The starting design was a 113-residue nanobody set against a STAS/SEC14 domain-containing protein from Rheinheimera. All structures and binding effects described here came from computation, and none was measured in a laboratory.

Target sequence: MKDAKPAYELCLEQQTLWVRAIGVWTSRDIREYIGDFRDIVQPIIDRPWALVLDVRDWQTSPKEIFAGVTDNSNWCVQHGLAHVIALLPADHVIGWQFLKATAIEMPDALVRQRADTADEARRNLFAAGFLEVNVLPEDQKTG

Starting nanobody: DVQLVESGGGLVQPGGSLRLSCAASESISGIDFMAWYRQGPGEQRELVAVISIDGGTHYADSVKGRFTISRDNAKNMVYLLMSNLRPEDTAVYYCNRIWDTPWGQGTQVTVSS

Modelled complex:
Amino acid sequence: MKDAKPAYELCLEQQTLWVRAIGVWTSRDIREYIGDFRDIVQPIIDRPWALVLDVRDWQTSPKEIFAGVTDNSNWCVQHGLAHVIALLPADHVIGWQFLKATAIEMPDALVRQRADTADEARRNLFAAGFLEVNVLPEDQKTG
Amino acid sequence: DVQLVESGGGLVQPGGSLRLSCAASESISGIDFMAWYRQGPGEQRELVAVISIDGGTHYADSVKGRFTISRDNAKNMVYLLMSNLRPEDTAVYYCNRIWDTPWGQGTQVTVSS
């Protein structure tokens, strides 16, 4: 029996939320994503927090999906987001869709970076104080 | 790590053309996306054009059909050819990797009759 692949995976690690977006999204996917996103991040939004957006496996989706992405990006900025790192896809169509959807008003304090790998993103977050050295082994998550 | 220097701006009349250049200090052949942004007086910086590693291009609606982004990996250059310029295109133009900081000094484009 084969398991269906998830549309997204969310993992909260200290003051960082890790997001992985996968495949083609439906209107249900973006609604559930926003709900799950805002629920999981609640414990850390009372202080500056960081976000990793791994969109390397995301595929082009209907235009309506990206209105939700923009809305959630604005929500994050309004709720203490201080640092965001994106891992970008090779496909230029979804790459453009993502970049346009996240081209919102940026507060001066928000740091935006790109990274090629999760290890690079982790090093940047450690240097910025959103991850700490004495972290116990991370739970492995599959969706 | 990669330094980017913009050039080619200037004063031009409406309907005119300019070619902006972006010189990179290191190879850009492995860089996933290169972009041009602009910031008009008192405005937010906006994404104008993007070119992917595979040469795919995308443009903001306000410039589509008038601007062309290109990259020359052998020369480590990114270009923005701007045609049929309008007063609203007046801005400082910046070249950058997508979501990379810090910004360069940019190159001023002024479209005035």

Residues are numbered sequentially along each chain, not by an antibody scheme. The nanobody lay along a target helix carrying H92, W96 and L99, which it met through its CDRs and framework L47. CDR3 also reached the neighbouring target strands, around V84, A86 and R112, while CDR1 formed a salt bridge to target R114. Each mutant was built on, and compared with, the best design so far, called the template. Substituted positions always belong to the nanobody.

## Mutant 1: W99F

W99F shrank a CDR3 aromatic that rested against target V84, A86, F98, T102 and R112. The result was a predicted loss. The mutant could not be placed reliably on the target, so the starting interface may have depended on the larger ring.

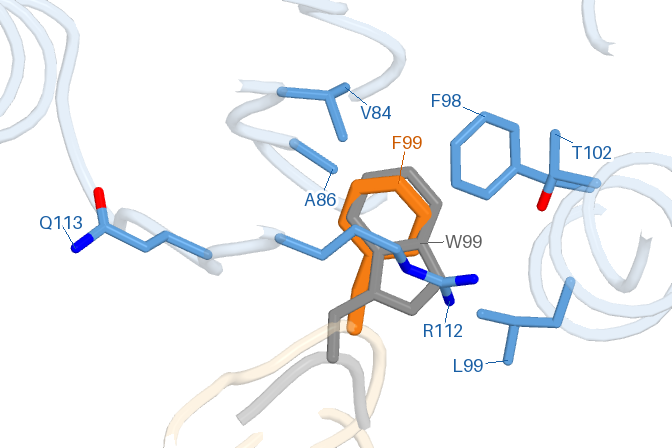
W99F beside target V84, A86, F98 and R112, with the old side chain gray, the new one orange and target residues blue. These views use one predicted model apiece and draw its polar contacts as dashes; some don't hold up in repeat predictions, and the text doesn't count them.

## Mutant 2: H58N, I98A, D100E

In CDR2, H58 hydrogen-bonded to target H92 and touched V93 and W96. In CDR3, I98 lay against target L88 and L99, and D100 had no stable partner. Together, H58N, I98A and D100E gave a large predicted gain and were carried forward.

N58 still bonded to the target H92 backbone and touched W96. A98 kept target L99 and made a backbone hydrogen bond to R114, while E100 reached target Q113 and bonded to the R114 backbone. CDR3 seemed to fit the strand more closely, though no single substitution could be credited.

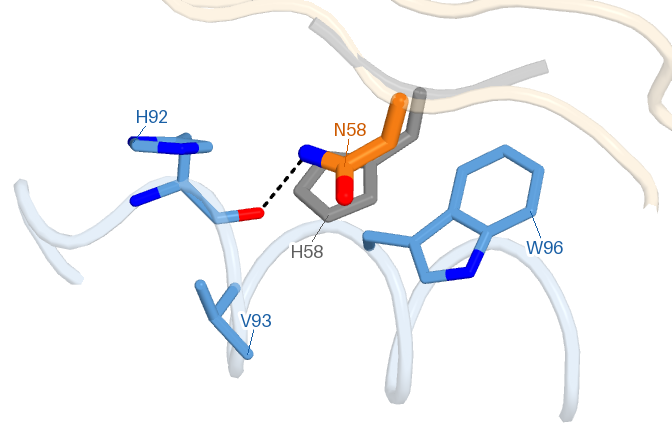
H58N with target H92, V93 and W96.

## Mutant 3: I31L, V50W, E100D

This mutant combined I31L, V50W and E100D. I31 only grazed target R114, V50 sat against target W96 and L99, and E100 lay along target Q113 and R114. A large loss was predicted.

L31 found no lasting contact, W50 touched only target W96, and D100 kept just its hydrogen bond to the target R114 backbone. Nanobody D32 also lost its salt bridge. The bulky tryptophan may have shifted the fit, but its effect was not isolated.

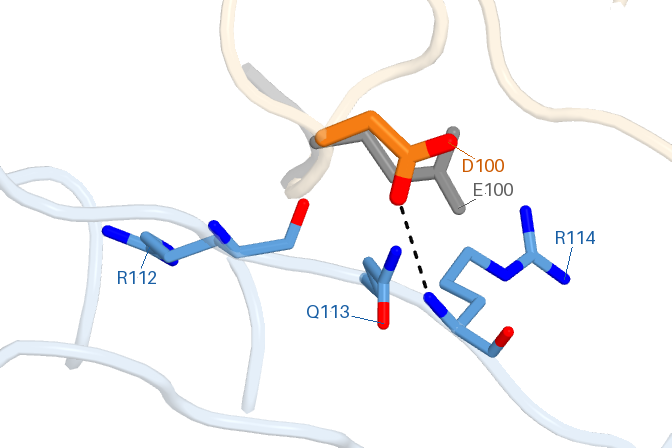
E100D with target R112, Q113 and R114.

## Mutant 4: F33L, A98L, W99F

F33L replaced a CDR1 ring touching target L88, H92 and L99. A98L enlarged the residue beside target L99, and W99F trimmed a ring lodged between the target's helix and strands. The combination was predicted to be very harmful. No dependable binding arrangement emerged, leaving no contacts to show which substitution mattered.

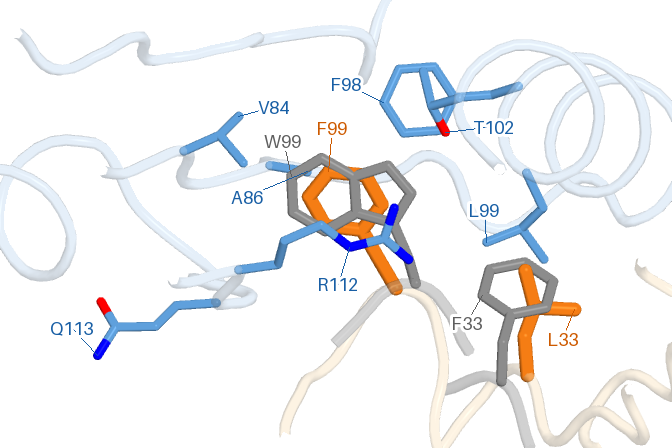
W99F and F33L, shown with target V84, A86, F98 and R112.

## Mutant 5: A98L

A98L was made alone, where alanine touched target L99 and made a backbone hydrogen bond to R114. It brought a large predicted loss.

Leucine added contact with target W96, but the bond to R114 disappeared, as did the one from nanobody F33. Nanobody W99 also left target I85. The larger side chain probably held CDR3 away from the strand.

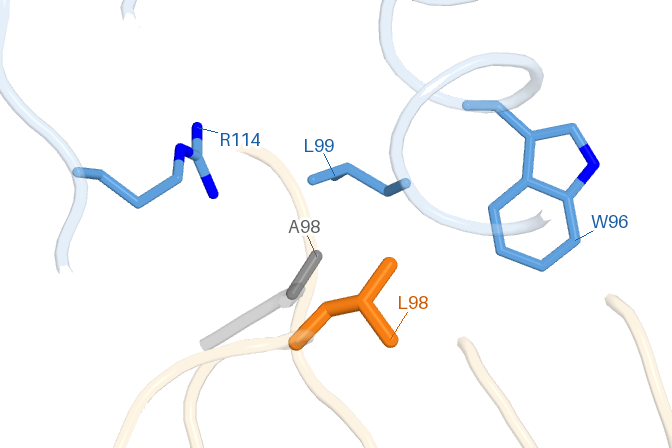
A98L with target W96, L99 and R114.

## Mutant 6: V50W, W99L

V50W added bulk against target W96 and L99. W99L removed the ring that spanned target V84, A86 and F98 and hydrogen-bonded to T102. The pair was predicted to be strongly harmful, and the complex could not be modelled with confidence. Crowding at one site or an unfilled space at the other could have been responsible.

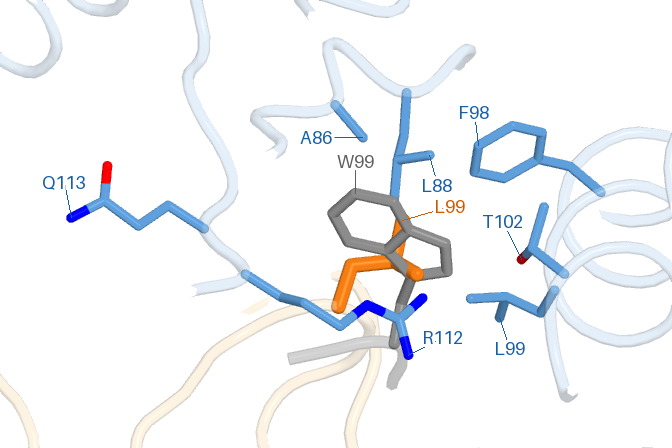
W99L with target A86, F98, T102 and R112.

## Mutant 7: A98F, E100D

A98F put a ring where alanine met target L99 and R114, and E100D shortened the acid lying along target Q113 and R114. The predicted loss was large.

F98 reached target W96 and kept the backbone bond, and D100 even gained a salt bridge to target R114. However, nanobody W99 lost target I85, as it had with A98L. Bulk at position 98 was a plausible cause, although E100D may have contributed.

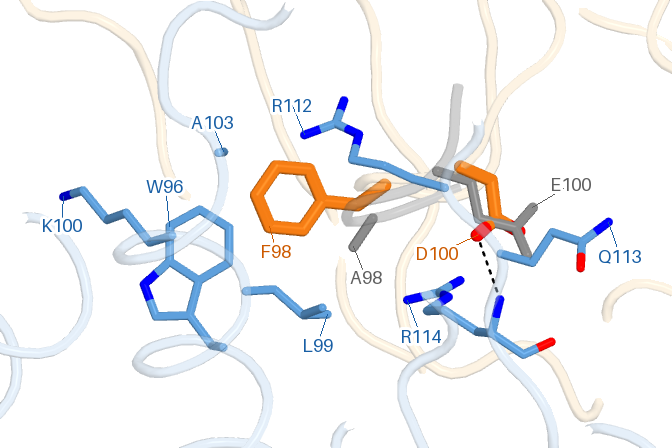
A98F and E100D with target W96, L99, Q113 and R114.

## Mutant 8: F33M

F33 contacted target L88, H92 and L99, with a backbone hydrogen bond to R114. Exchanging it for a flexible side chain, F33M, was predicted to be harmful. Methionine touched only target L88 and G95, suggesting that a flat ring covered this patch better.

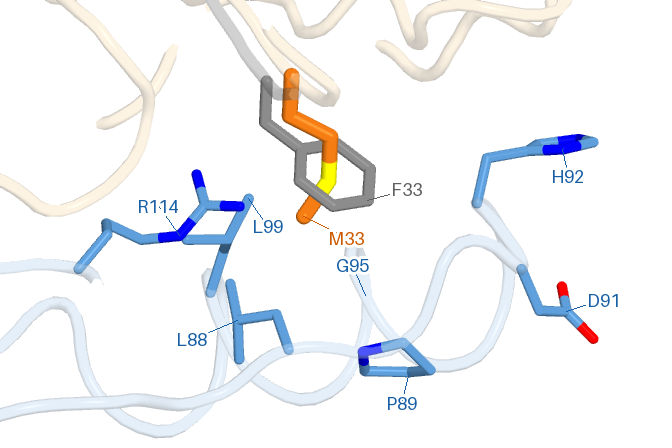
F33M with target L88, H92, G95 and L99.

## Mutant 9: D32W, A98E, E100T

D32W, A98E and E100T changed three residues that met target R114: D32 through a salt bridge, A98 through a backbone bond, and E100 by lying along it and bonding to its backbone. The outcome was a large predicted loss.

W32 touched target A90, T100 lay against target R112 and Q113, and E98 formed its own salt bridge to target R114. That new charge pair apparently could not make up for the lost salt bridge and backbone bonds.

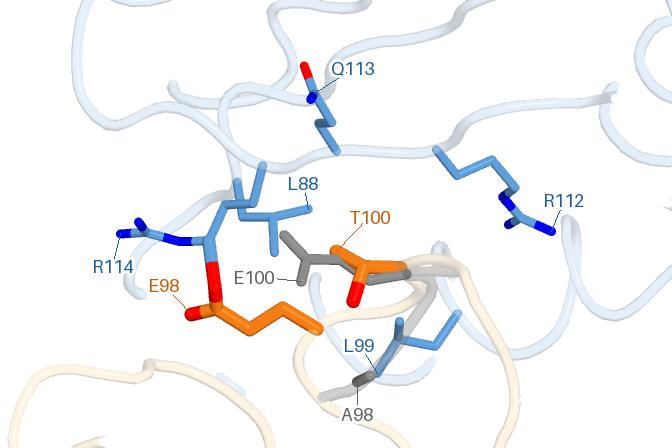
E100T and A98E with target L99, R112, Q113 and R114.

## Mutant 10: V50M

V50M lengthened the CDR2 side chain resting on target W96 and L99. This was a predicted gain, and the mutant became the template.

Methionine kept both contacts and extended to target H92, although nanobody A98 lost its backbone bond to target R114. A slim, flexible chain may have followed the helix surface in a way that the rigid tryptophan tried earlier could not.

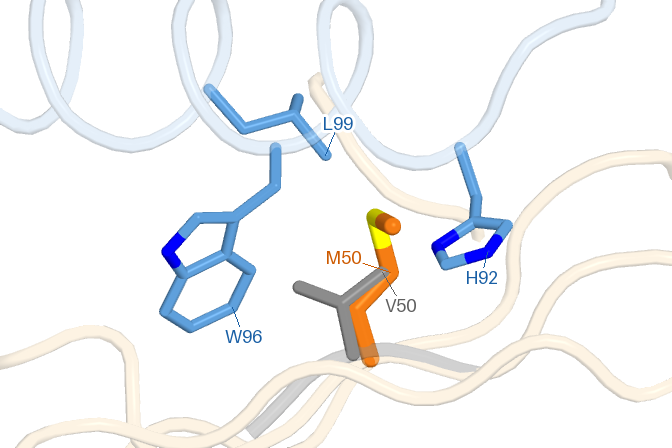
V50M with target H92, W96 and L99.

## Mutant 11: M50V, W99F

M50V restored valine where methionine touched target H92, W96 and L99. W99F reduced the ring lying against target V84, A86, F98, L99, T102 and R112 to R114. The pair was predicted to be helpful and was carried forward.

F99 kept most of those contacts and made a backbone hydrogen bond to target R112. Nanobody F33 regained target L99, and framework W103 reached target M106. This design differed from mutant 2 only by W99F, so phenylalanine was favored here despite its predicted loss in the starting design. The intervening substitutions at 58, 98 and 100 may have seated CDR3 to suit a smaller ring.

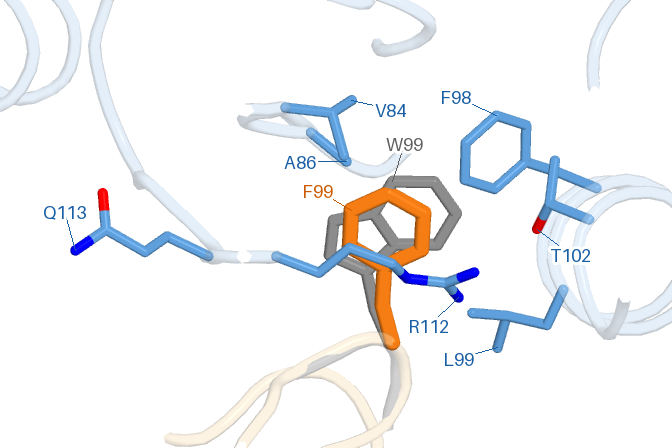
W99F with target V84, A86, F98, L99 and R112.

## Mutant 12: F33W, G56Q, R97D

F33W enlarged the ring on target L88, H92, G95 and L99. G56Q added a side chain where CDR2 just brushed target H92, and R97D reversed a positive charge beside target R114. A large predicted loss followed.

Locally, each looked reasonable. W33 added a hydrogen bond to the target P89 backbone, Q56 touched target H92, and D97 paired with target R114. Elsewhere, nanobody D32, V50 and N58 lost interactions with target L88, L99 and H92, respectively. The contacts did not single out a cause.

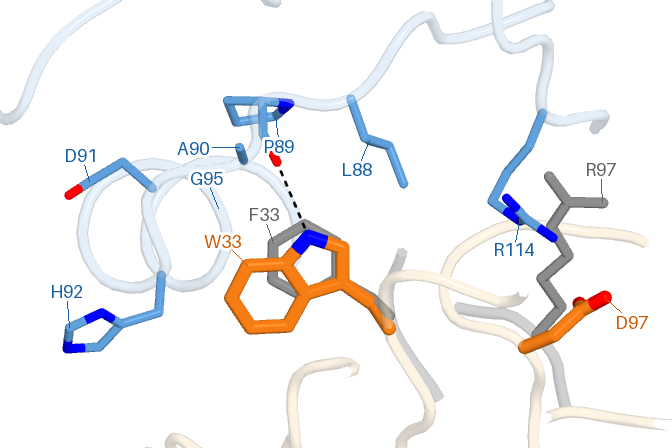
F33W and R97D with target L88, P89, H92 and R114.

## Mutant 13: D32Y

D32 touched target L88 and formed a salt bridge with R114, while sitting near the like-charged target D116. D32Y was predicted to be harmful. Tyrosine touched only target P89, so the salt bridge and packing probably outweighed any relief from repulsion.

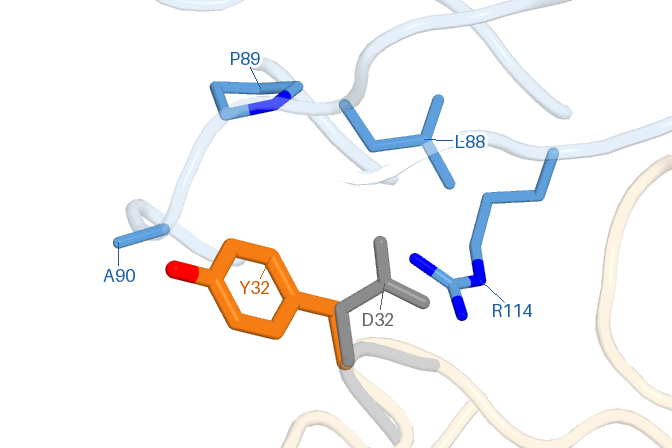
D32Y with target L88, P89 and R114.

## Mutant 14: F99Y

F99Y added a hydroxyl to the ring set among target V84, A86, F98, L99, R112 and Q113. It was predicted to be harmless, with no clear gain, and the template kept phenylalanine. Tyrosine traded target Q113 for T102 and retained the backbone bond to R112, suggesting that the site had room for the hydroxyl but little use for it.

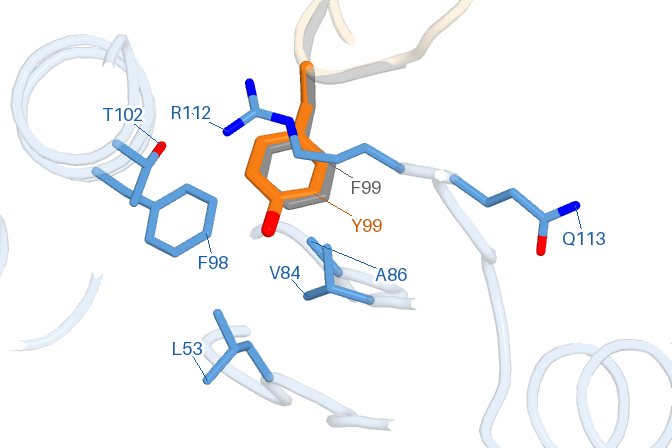
F99Y with target V84, A86, F98, T102 and R112.

## Mutant 15: F33I

F33I put a branched aliphatic residue in place of the ring covering target L88, H92, G95 and L99. This produced a large predicted loss.

Isoleucine retained only target L99, and nanobody D32, V50 and N58 each lost an interaction. As with methionine, hydrophobicity alone seemed insufficient, and the ring may also have helped position its neighbours.

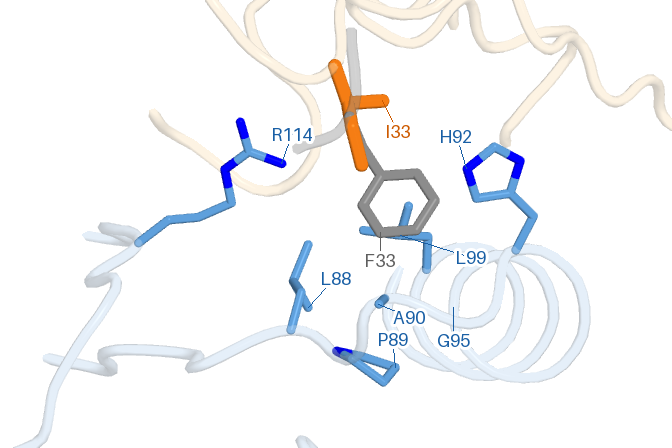
F33I with target L88, H92, G95 and L99.

## Mutant 16: F33I, F99L

F33I and F99L removed two rings, one on target L88 and the helix, the other against target V84, A86 and F98. They were predicted to be very harmful.

I33 made only a backbone bond to target R114, L99 of the nanobody touched just target L99 and R112, and the D32 salt bridge was gone. Leucine appeared to underfill its site, but F33I alone had already caused a large predicted loss.

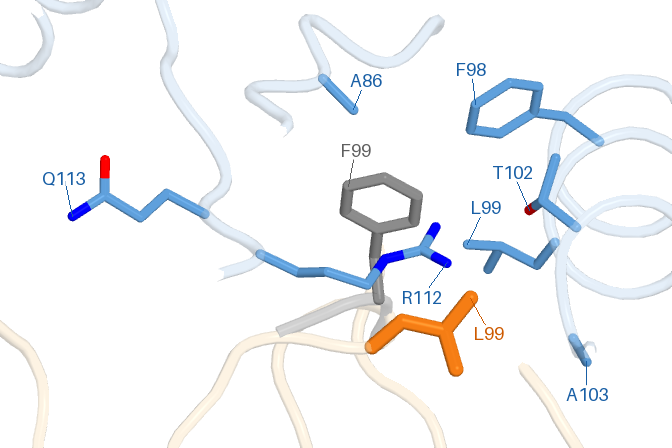
F99L with target A86, F98, L99 and R112.

## Mutant 17: F33D, G56S, F99Y

F33D placed a charge on the patch formed by target L88, H92, G95 and L99. G56S added a hydroxyl where glycine skimmed target H92, and F99Y added another to the ring by target V84 and F98. The prediction was a large loss.

S56 hydrogen-bonded to target H92 and Y99 stayed in its site, but D33 only grazed target R114. Since F99Y alone had been neutral, losing the ring at 33 was the likeliest cause, though G56S was never tested separately.

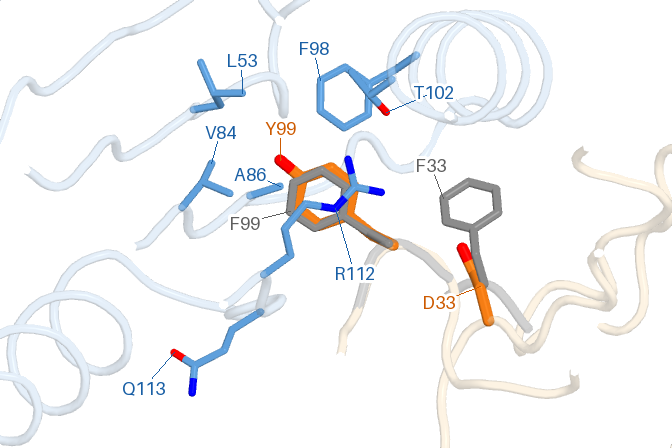
F99Y and F33D, shown with target V84, A86, F98 and R112.

## What the predictions favored

The best design was mutant 11, carrying H58N, I98A, W99F and D100E. It had a confidently modelled interface and a large predicted gain over the start.

Final nanobody: DVQLVESGGGLVQPGGSLRLSCAASESISGIDFMAWYRQGPGEQRELVAVISIDGGTNYADSVKGRFTISRDNAKNMVYLLMSNLRPEDTAVYYCNRAFETPWGQGTQVTVSS

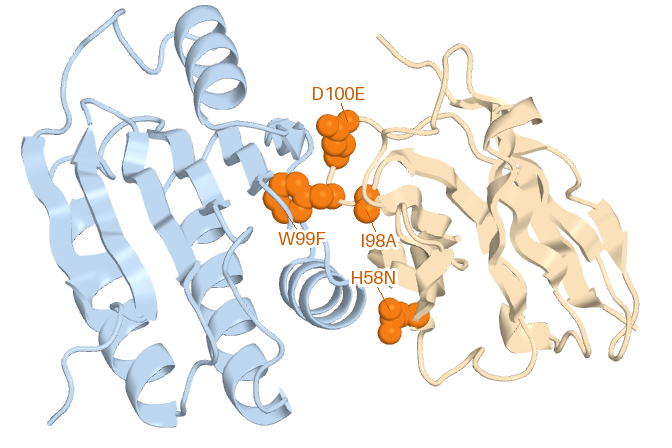
The final complex, with the target pale blue, the nanobody pale orange and side chains that differ from the start as orange spheres.

The predictions favored two aromatic anchors on the nanobody. Phenylalanine at 33 covered target L88, H92, G95 and L99. At 99, a ring filled the space by target V84, A86 and F98, with phenylalanine or tyrosine preferred once 58, 98 and 100 had changed. Alanine at 98 appeared to let CDR3 lie close to target R112 to R114, where nanobody F99, E100 and T101 made hydrogen bonds involving the backbone. An acid at 32 paired with target R114. Along the target helix, nanobody L47, valine or methionine at 50, and N58 covered W96, with N58 also bonding to H92.

The predictions argued against bulk at 98, non-aromatic residues at 33 and removing the acid at 32. Tryptophan at 50 and leucine at 99 also fared poorly, though only in combinations. Extra salt bridges to target R114 did not rescue mutants whose packing or backbone bonds had been disturbed.